The target is U44-Liphistoxin-Lsp1a_1, from Liphistius.

Target sequence: MKTLFLFLCVLLMIRQHSGAKFCTTSKDCSSQECCVQPDRAADYRQCEELGKPGDYCVLNNTPNKDGVYSGTCPCEQATICRHPCKYCFLPNCEVKENV

Starting nanobody, numbered sequentially rather than by an antibody scheme: QVQLVESGGGSVQAGGSLRLSCAASGNISRIFARGWFRQAPGKEREGVAALSQMVGPKYYADSVKGRFTVSLDNAKNTVYLQMNSLKPEDTALYYCAAVTPRGRYRRRSNNQNMYWGQGTQVTVSA

Predicted complex (target, then binder):
């Protein structure tokens, strides 16, 4: 009883904290998410948030024919993935200029 | 979650080569990018090189382009930095870094997670 209850609580906490939703295409995710295959070995795909201002991103991050992204989502529409060269680690999602 | 262990640092004469290694362990399936930073005494930490786990180009600081190469061995879960034609200006503490995407499984955080190694010293003498 107590052991089963603890196990069930852990499962519920994992579900609540992960927040991940399995998906087949990005249409299965909210408008602020995309469907991602996390790595090459994964047999599953999950919804993850779009990149926000200041997030690291990957240039040329295009989805496959099913609309599924590899490894990470693209930047949200208000931003664009750019690579400033001064501290050249990864590109960042930068807010687009109004003009 | 993600543990990063660097190795391969040391002392070398200018013009020499070194290869740094960074082995990742823990919940590594979420890593979408890895790379290297460095920090010389009295200077800000700067990005050196990075690559995407899955797809995309490699990224290099202008000061190391053509001399340094970042690569990944998926089977060993290890990222490398090959450093050729080393200069005294390359002397620094080199840090491995790994990035995981935003997720909902953390109660309050929507930020990307960035994980760091402890650093490995590279010293280049004239």
């Amino acid at each position: 009883m107590k052991t089963l209850f603890l196990f069930l609580c852990v499962l519920l906490m994992i579900r609540q904290h992960s927040g991940a939703k399995f998906c087949t295409t990005s249409k299965d995710c909210s408008s602020q998410e995309c469907c991602v295959q996390p790595d090459r070995a994964a047999d599953y795909r999950q919804c993850e948030e779009l990149g926000k201002p200041g997030d690291y991103c990957v240039l040329n991050n295009t989805p496959n024919k099913d609309g599924v992204y590899s490894g990470t989502c693209p930047c949200e529409q208000a931003t664009i993935c750019r690579h400033p060269c001064k501290y050249c680690f990864l590109p960042n999602c930068e807010v687009k200029e109004n003009v | 979650q993600v543990q990063l262990v660097e190795s391969g640092g040391g002392s070398v004469q200018a013009g020499g080569s070194l290869r740094l290694s960074c082995a990742a362990s823990g919940n590594i399936s979420r890593i979408f990018a890895r790379g290297w930073f460095r920090q010389a005494p009295g200077k800000e930490r700067e990005g050196v090189a990075a690559l995407s786990q899955m797809v995309g180009p490699k990224y290099y600081a202008d000061s190391v382009k053509g001399r340094f190469t970042v690569s990944l061995d998926n089977a060993k879960n290890t990222v490398y930095l090959q450093m050729n034609s080393l200069k005294p200006e390359d002397t620094a503490l080199y840090y491995c870094a790994a990035v995981t995407p935003r997720g909902r499984y953390r109660r309050r955080s929507n930020n990307q997670n960035m994980y760091w190694g402890q650093g490995t010293q590279v010293t280049v003498s004239a």

All structures and all changes in binding described here are computed predictions, and none has been checked by experiment.

The first trial, Y59->R/R102->L/G103->F/R104->E, gives a poorer predicted binder than the starting design. In CDR2, Y59 lies against target L59, H83, L90 and P91 and hydrogen bonds to the L59 backbone; arginine keeps only H83 of these and turns to target F89. In CDR3, R102 and R104 give up salt bridges to target D55 and E33, and F103 finds no partner. The pose shifts, and any of these losses could contribute.

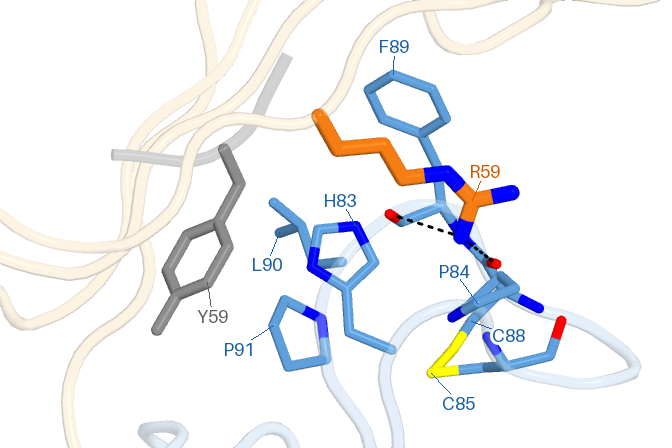
Y59->R, with the old side chain in gray, the new one in orange and target residues, including H83, F89, L90 and P91, in blue. These views use one predicted model apiece and draw its polar contacts as dashes; the text follows the consensus of the predictions, so the two can differ.

N110->T, in CDR3, makes a better predicted binder and becomes the running best. The asparagine only grazes target E49, and the threonine has no lasting contact. Around it, though, E49 trades its contact with binder R102 for a salt bridge with R104 and a hydrogen bond with S109, so the benefit probably comes from how the loop settles.

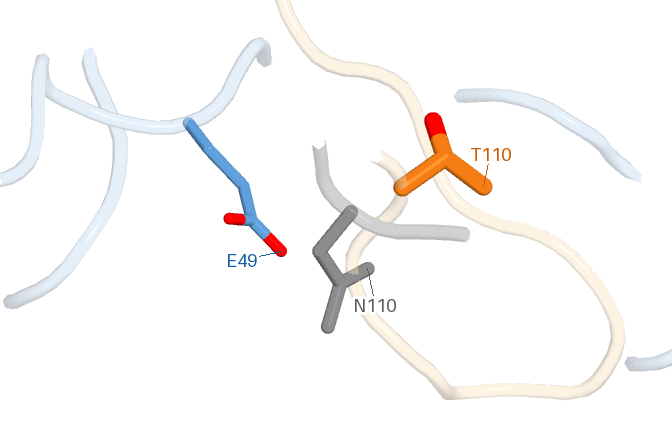
N110->T beside target E49.

With R102->Y, the nanobody is a far poorer predicted binder. The arginine forms a salt bridge with target D55, despite the like charge of target K52 nearby, whereas the neutral tyrosine holds on to nothing. As the pose shifts, binder R104 and S109 let go of target E49, and binder Y59 loses its hydrogen bond. The charge pair seems to help position more than its own loop.

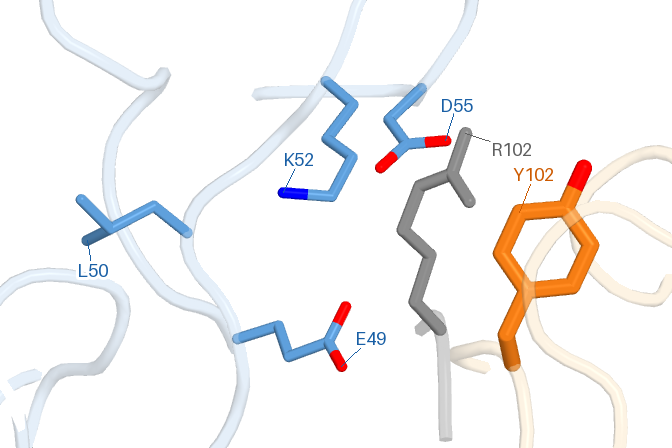
R102->Y with target E49, L50, K52 and D55.

Next comes S29->G/R102->E/R107->L/S109->G, a poorer predicted binder. Binder S29 and R107 have little or no contact to lose, but the other substitutions remove the salt bridge to target D55 and the hydrogen bond to target E49. In the shifted pose, binder F32 also leaves target Y56. Putting an acid where D55 had a basic partner is a likely cause, though this trial does not isolate it.

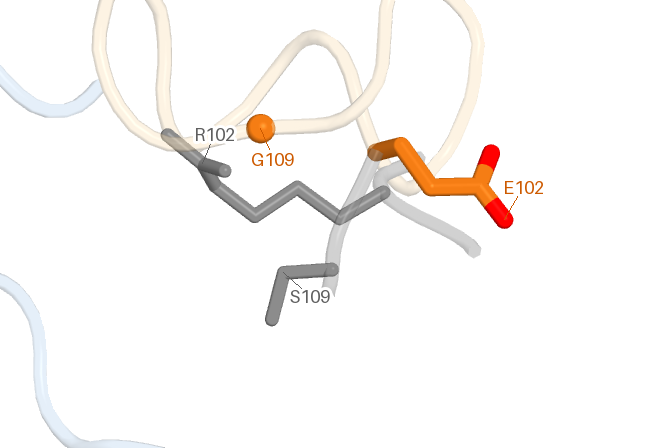
R102->E and S109->G, with the earlier binder superimposed on the new pose.

V55->D leaves predicted binding about the same. This CDR2 valine just brushes target V58, while the aspartate makes a salt bridge with target R40. Elsewhere, binder P57 meets target V58 and binder V99 leaves target F89. The new charge pair may only repay the cost of shedding water, and the running best keeps its valine.

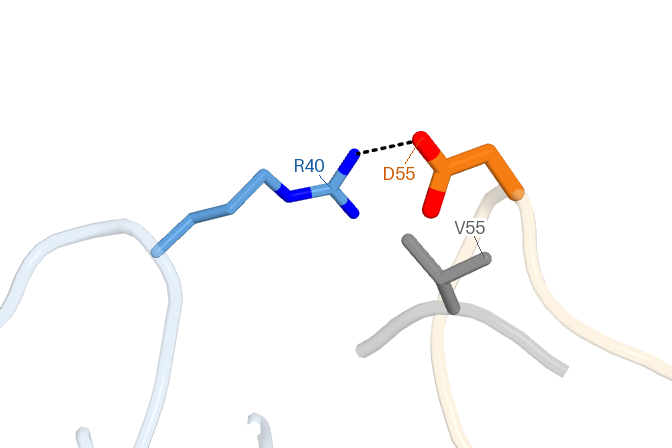
V55->D and target R40, with the earlier binder superimposed on the new pose.

The combination F32->L/R34->M/R102->E/G103->P is a poorer predicted binder. In CDR1, F32 rests on target Y56, V58, G71 and T72, and leucine keeps all but V58. Binder positions 34 and 103 are marginal before and after, while E102 again lacks the bridge to target D55. The pose shifts and binder S29 gains hydrogen bonds to target D39 and R40, apparently too little to compensate.

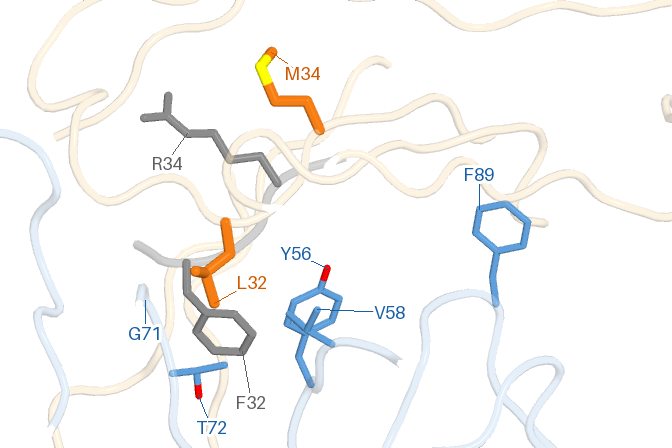
F32->L and R34->M with target Y56, V58, G71, T72 and F89.

Q112->Y, in CDR3, yields a far poorer predicted binder. The glutamine sits against target D55 and Y56 and hydrogen bonds to the Y56 backbone. The variant cannot be placed reliably on the target, so there are no new contacts to read. A rigid ring may simply not fit where the slimmer amide reaches the main chain.

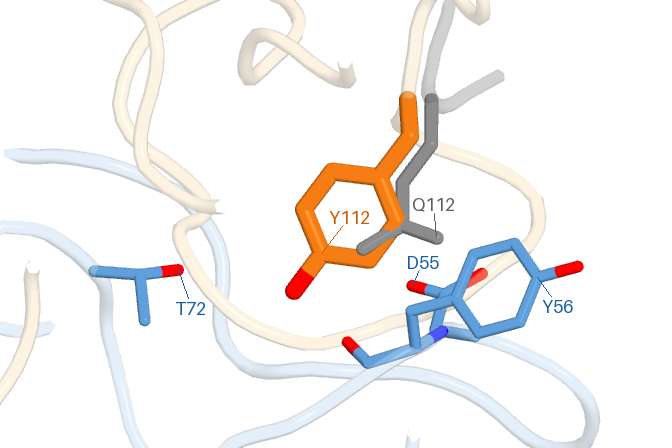
Q112->Y overlaid on the earlier pose, with target D55, Y56 and T72.

The trial of S109->L also produces a much poorer predicted binder. Serine hydrogen bonds to target E49, but leucine ends up against target Y56 and L90, with a main-chain hydrogen bond to target G54. These contacts belong to a different pose, which suggests that the hydrophobic side chain favors another way of docking at the expense of the existing interface.

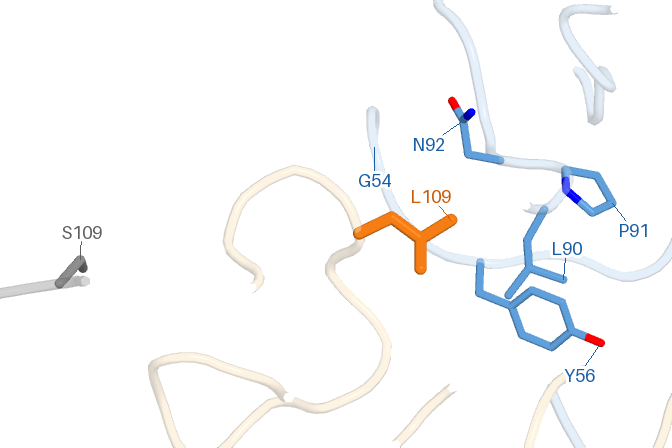
S109->L near target G54, Y56 and L90, with the earlier binder superimposed on the new pose.

On its own, R102->E gives a poorer predicted binder. The bridge to target D55 disappears, the glutamate finds no stable partner, and the shifted pose separates binder F32, S52 and A97 from target Y56, V58 and F89, respectively. Leucine, tyrosine and glutamate all fail to engage here, which points to the missing arginine more than to charge repulsion. The contacts do not clearly explain why tyrosine costs more.

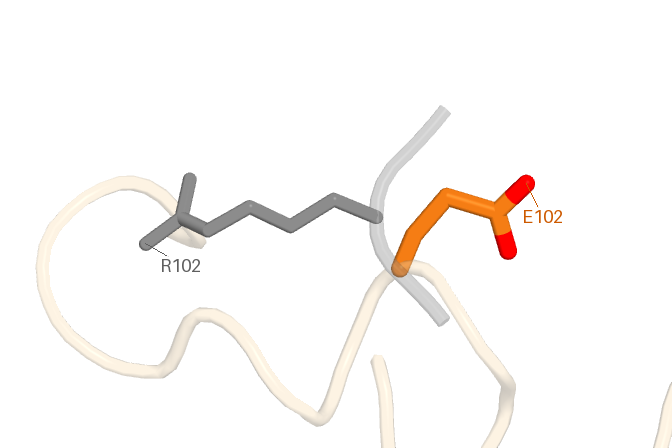
R102->E, with the earlier binder superimposed on the new pose.

S52->V/M54->F/Y105->R/M114->Y is a better predicted binder, and all four substitutions join T110 in the running best. In CDR2, M54 touches target D39, R40 and S70; phenylalanine keeps these, extends to Q37, P38 and G71, and hydrogen bonds to R40 through its backbone. Binder V52 stays on target V58, R105 only skims target E49, and Y114 keeps target F89 but loses Y56.

The broader footprint of F54 is a plausible explanation, but its share cannot be separated from the rest. The pose also shifts, bringing binder F32 onto target L90 and framework residues F37 and E44 onto target C88 and Y87, while binder R104 loses its bridge to target E49.

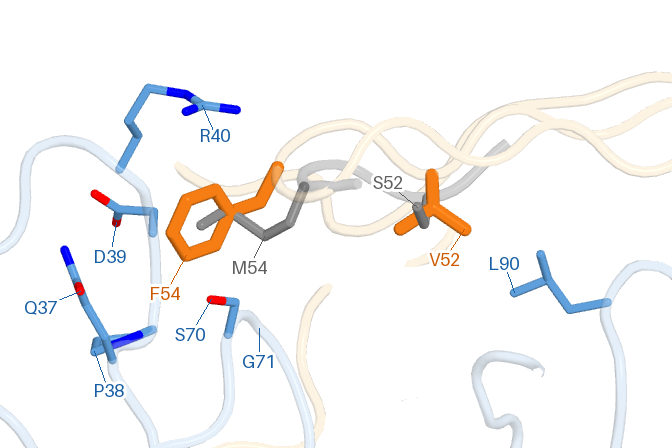
M54->F and S52->V with target Q37 to R40, S70, G71 and L90.

G35->R/V55->Y/V99->L/G103->K turns this design into a far poorer predicted binder, with no dependable pose. Beforehand, binder V55 lies on target S70 and V99 on target Y56 and F89, while G35 and G103 lightly touch target F89 and E48. Every substitution adds bulk, so crowding is a reasonable guess, but no single one can be blamed.

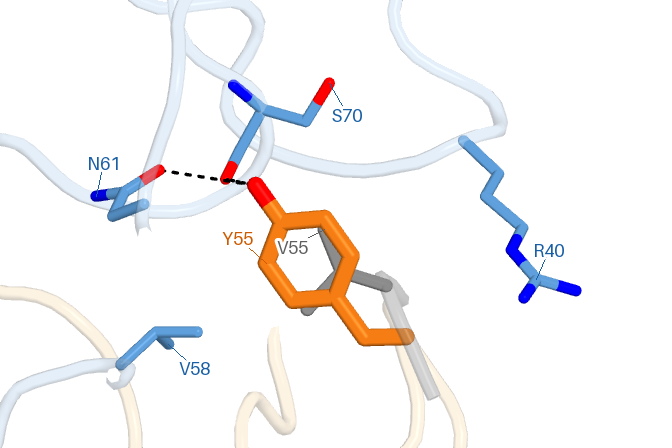
V55->Y with target R40, V58, N61 and S70.

After R30->Y/F32->Y/F54->T/G103->S, the nanobody is again a much poorer predicted binder that cannot be docked with confidence. The set removes the charge with which binder R30 pairs with target D39, and the F54 ring that covers the surrounding loop. It also adds a hydroxyl to binder F32, which nestles among target Y56, G71, T72 and L90. Disturbing these neighboring contacts together may be more than the interface tolerates.

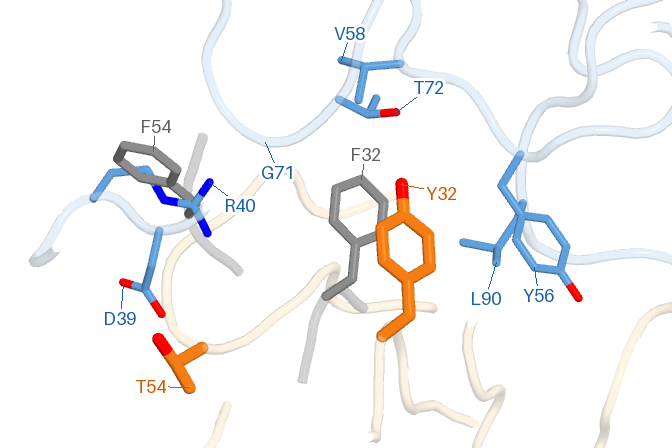
F32->Y and F54->T with target D39, R40, Y56, G71, T72 and L90.

V55->D, now tried in the design carrying F54, gives a poorer predicted binder. Here the valine rests on target S70, and the aspartate hardly reaches target R40, forming no salt bridge. The pose shifts, binder F54 loses target Q37, and binder F32 loses target L90. A substitution that was neutral earlier seems to cost something once the valine has a contact to give up.

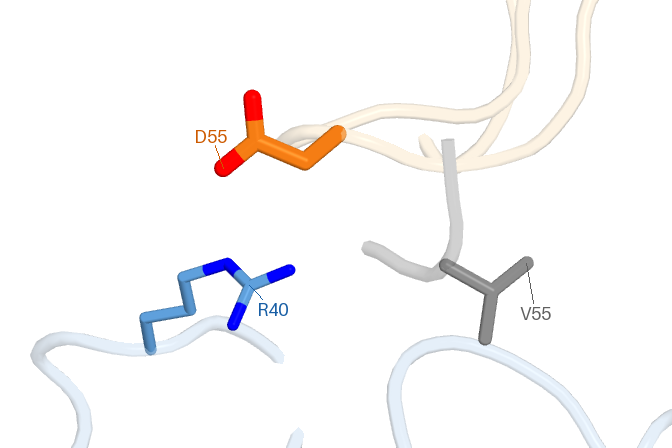
V55->D and target R40, with the earlier binder superimposed on the new pose.

With P101->K in CDR3, the result is a far poorer predicted binder. Proline scarcely meets target Y56, whereas lysine gains a salt bridge to target E48 and a hydrogen bond to the target G71 backbone. However, the adjacent binder R102 loses its hydrogen bonds with Y56, and binder F32 comes off that residue too, although binder Y114 picks it up. The proline probably holds the loop in a shape that serves R102.

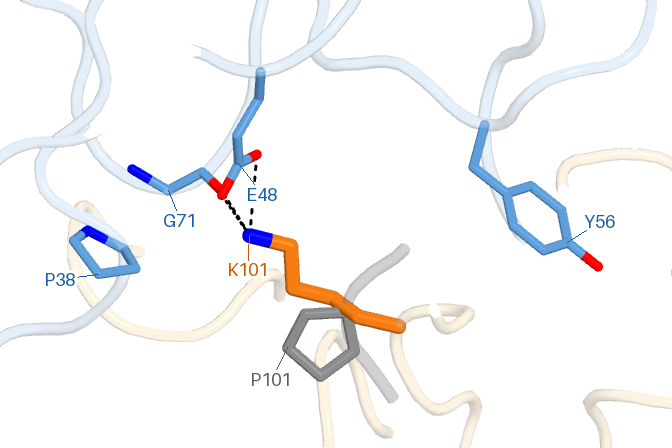
P101->K with target P38, E48, Y56 and G71.

S109->G makes neither a better nor a poorer predicted binder and is not carried forward. In the running best, this serine no longer bonds to target E49, and glycine likewise has no stable contact. Binder V99 gains target L90 while binder F54 loses target G71, apparently an even exchange.

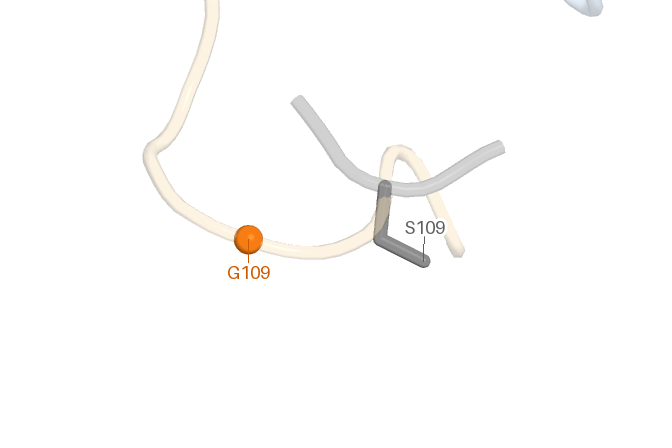
S109->G, with the earlier binder superimposed on the new pose.

F32->L, tried alone, is a poorer predicted binder. Leucine keeps target Y56, G71 and T72 but does not reach L90. The pose shifts, binder A33 also loses L90, and framework F37 and E44 part from target C88 and Y87. Despite new contacts elsewhere, including a bridge from binder R30 to target E48, the larger, flat ring seems to span this patch better.

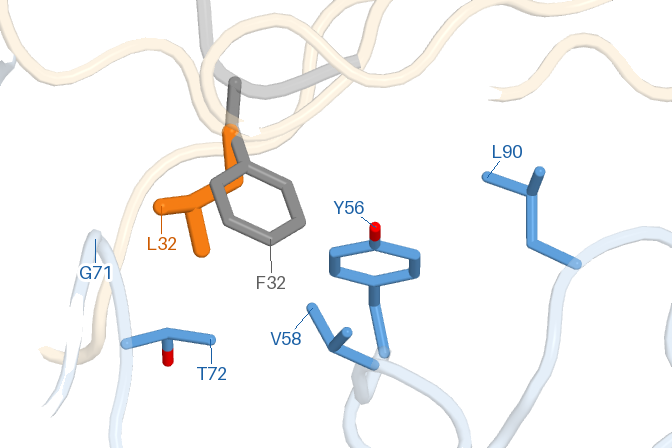
F32->L with target Y56, V58, G71, T72 and L90.

The best design overall carries S52->V/M54->F/Y105->R/N110->T/M114->Y. It is a better predicted binder than the starting nanobody, and its interface is modelled with moderate confidence.

Final sequence: QVQLVESGGGSVQAGGSLRLSCAASGNISRIFARGWFRQAPGKEREGVAALVQFVGPKYYADSVKGRFTVSLDNAKNTVYLQMNSLKPEDTALYYCAAVTPRGRRRRRSTNQNYYWGQGTQVTVSA

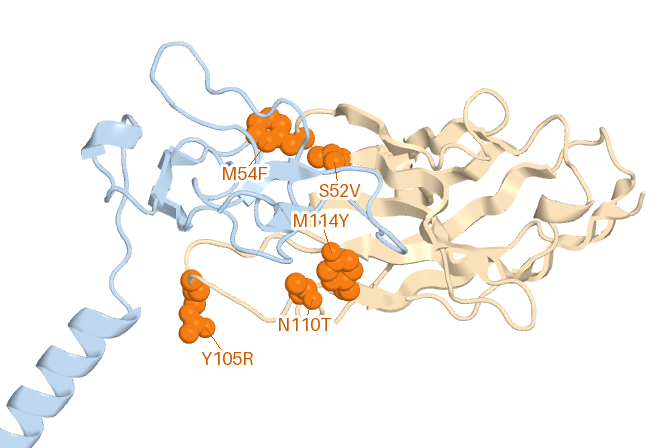
The final complex, with the target in pale blue, the binder in pale orange and the substituted side chains as orange spheres.

For this target, the predictions favor a broad aromatic and hydrophobic surface supported by arginines. Binder position 32 prefers phenylalanine to leucine for spanning target Y56, G71, T72 and L90. Phenylalanine at binder 54 covers target Q37 to R40, and tyrosine at binder 59 covers target L59, H83, L90 and P91, though both were varied only alongside other substitutions. Target F89 is met by binder F37, A50, A97, V99 and Y114. Among the charges, binder R102 against target D55 has the clearest support, while binder R30 and R104 pair with target D39 and E33. In CDR3, the predictions also favor P101 and T110, probably for loop shape.

They argue against replacing binder R102, against tyrosine at 112 or leucine at 109, against aspartate at 55 once the valine lies on target S70, and against enlarging several interface residues at once. A new salt bridge does not by itself make a better predicted binder, particularly when it comes at the cost of the existing contacts around target Y56.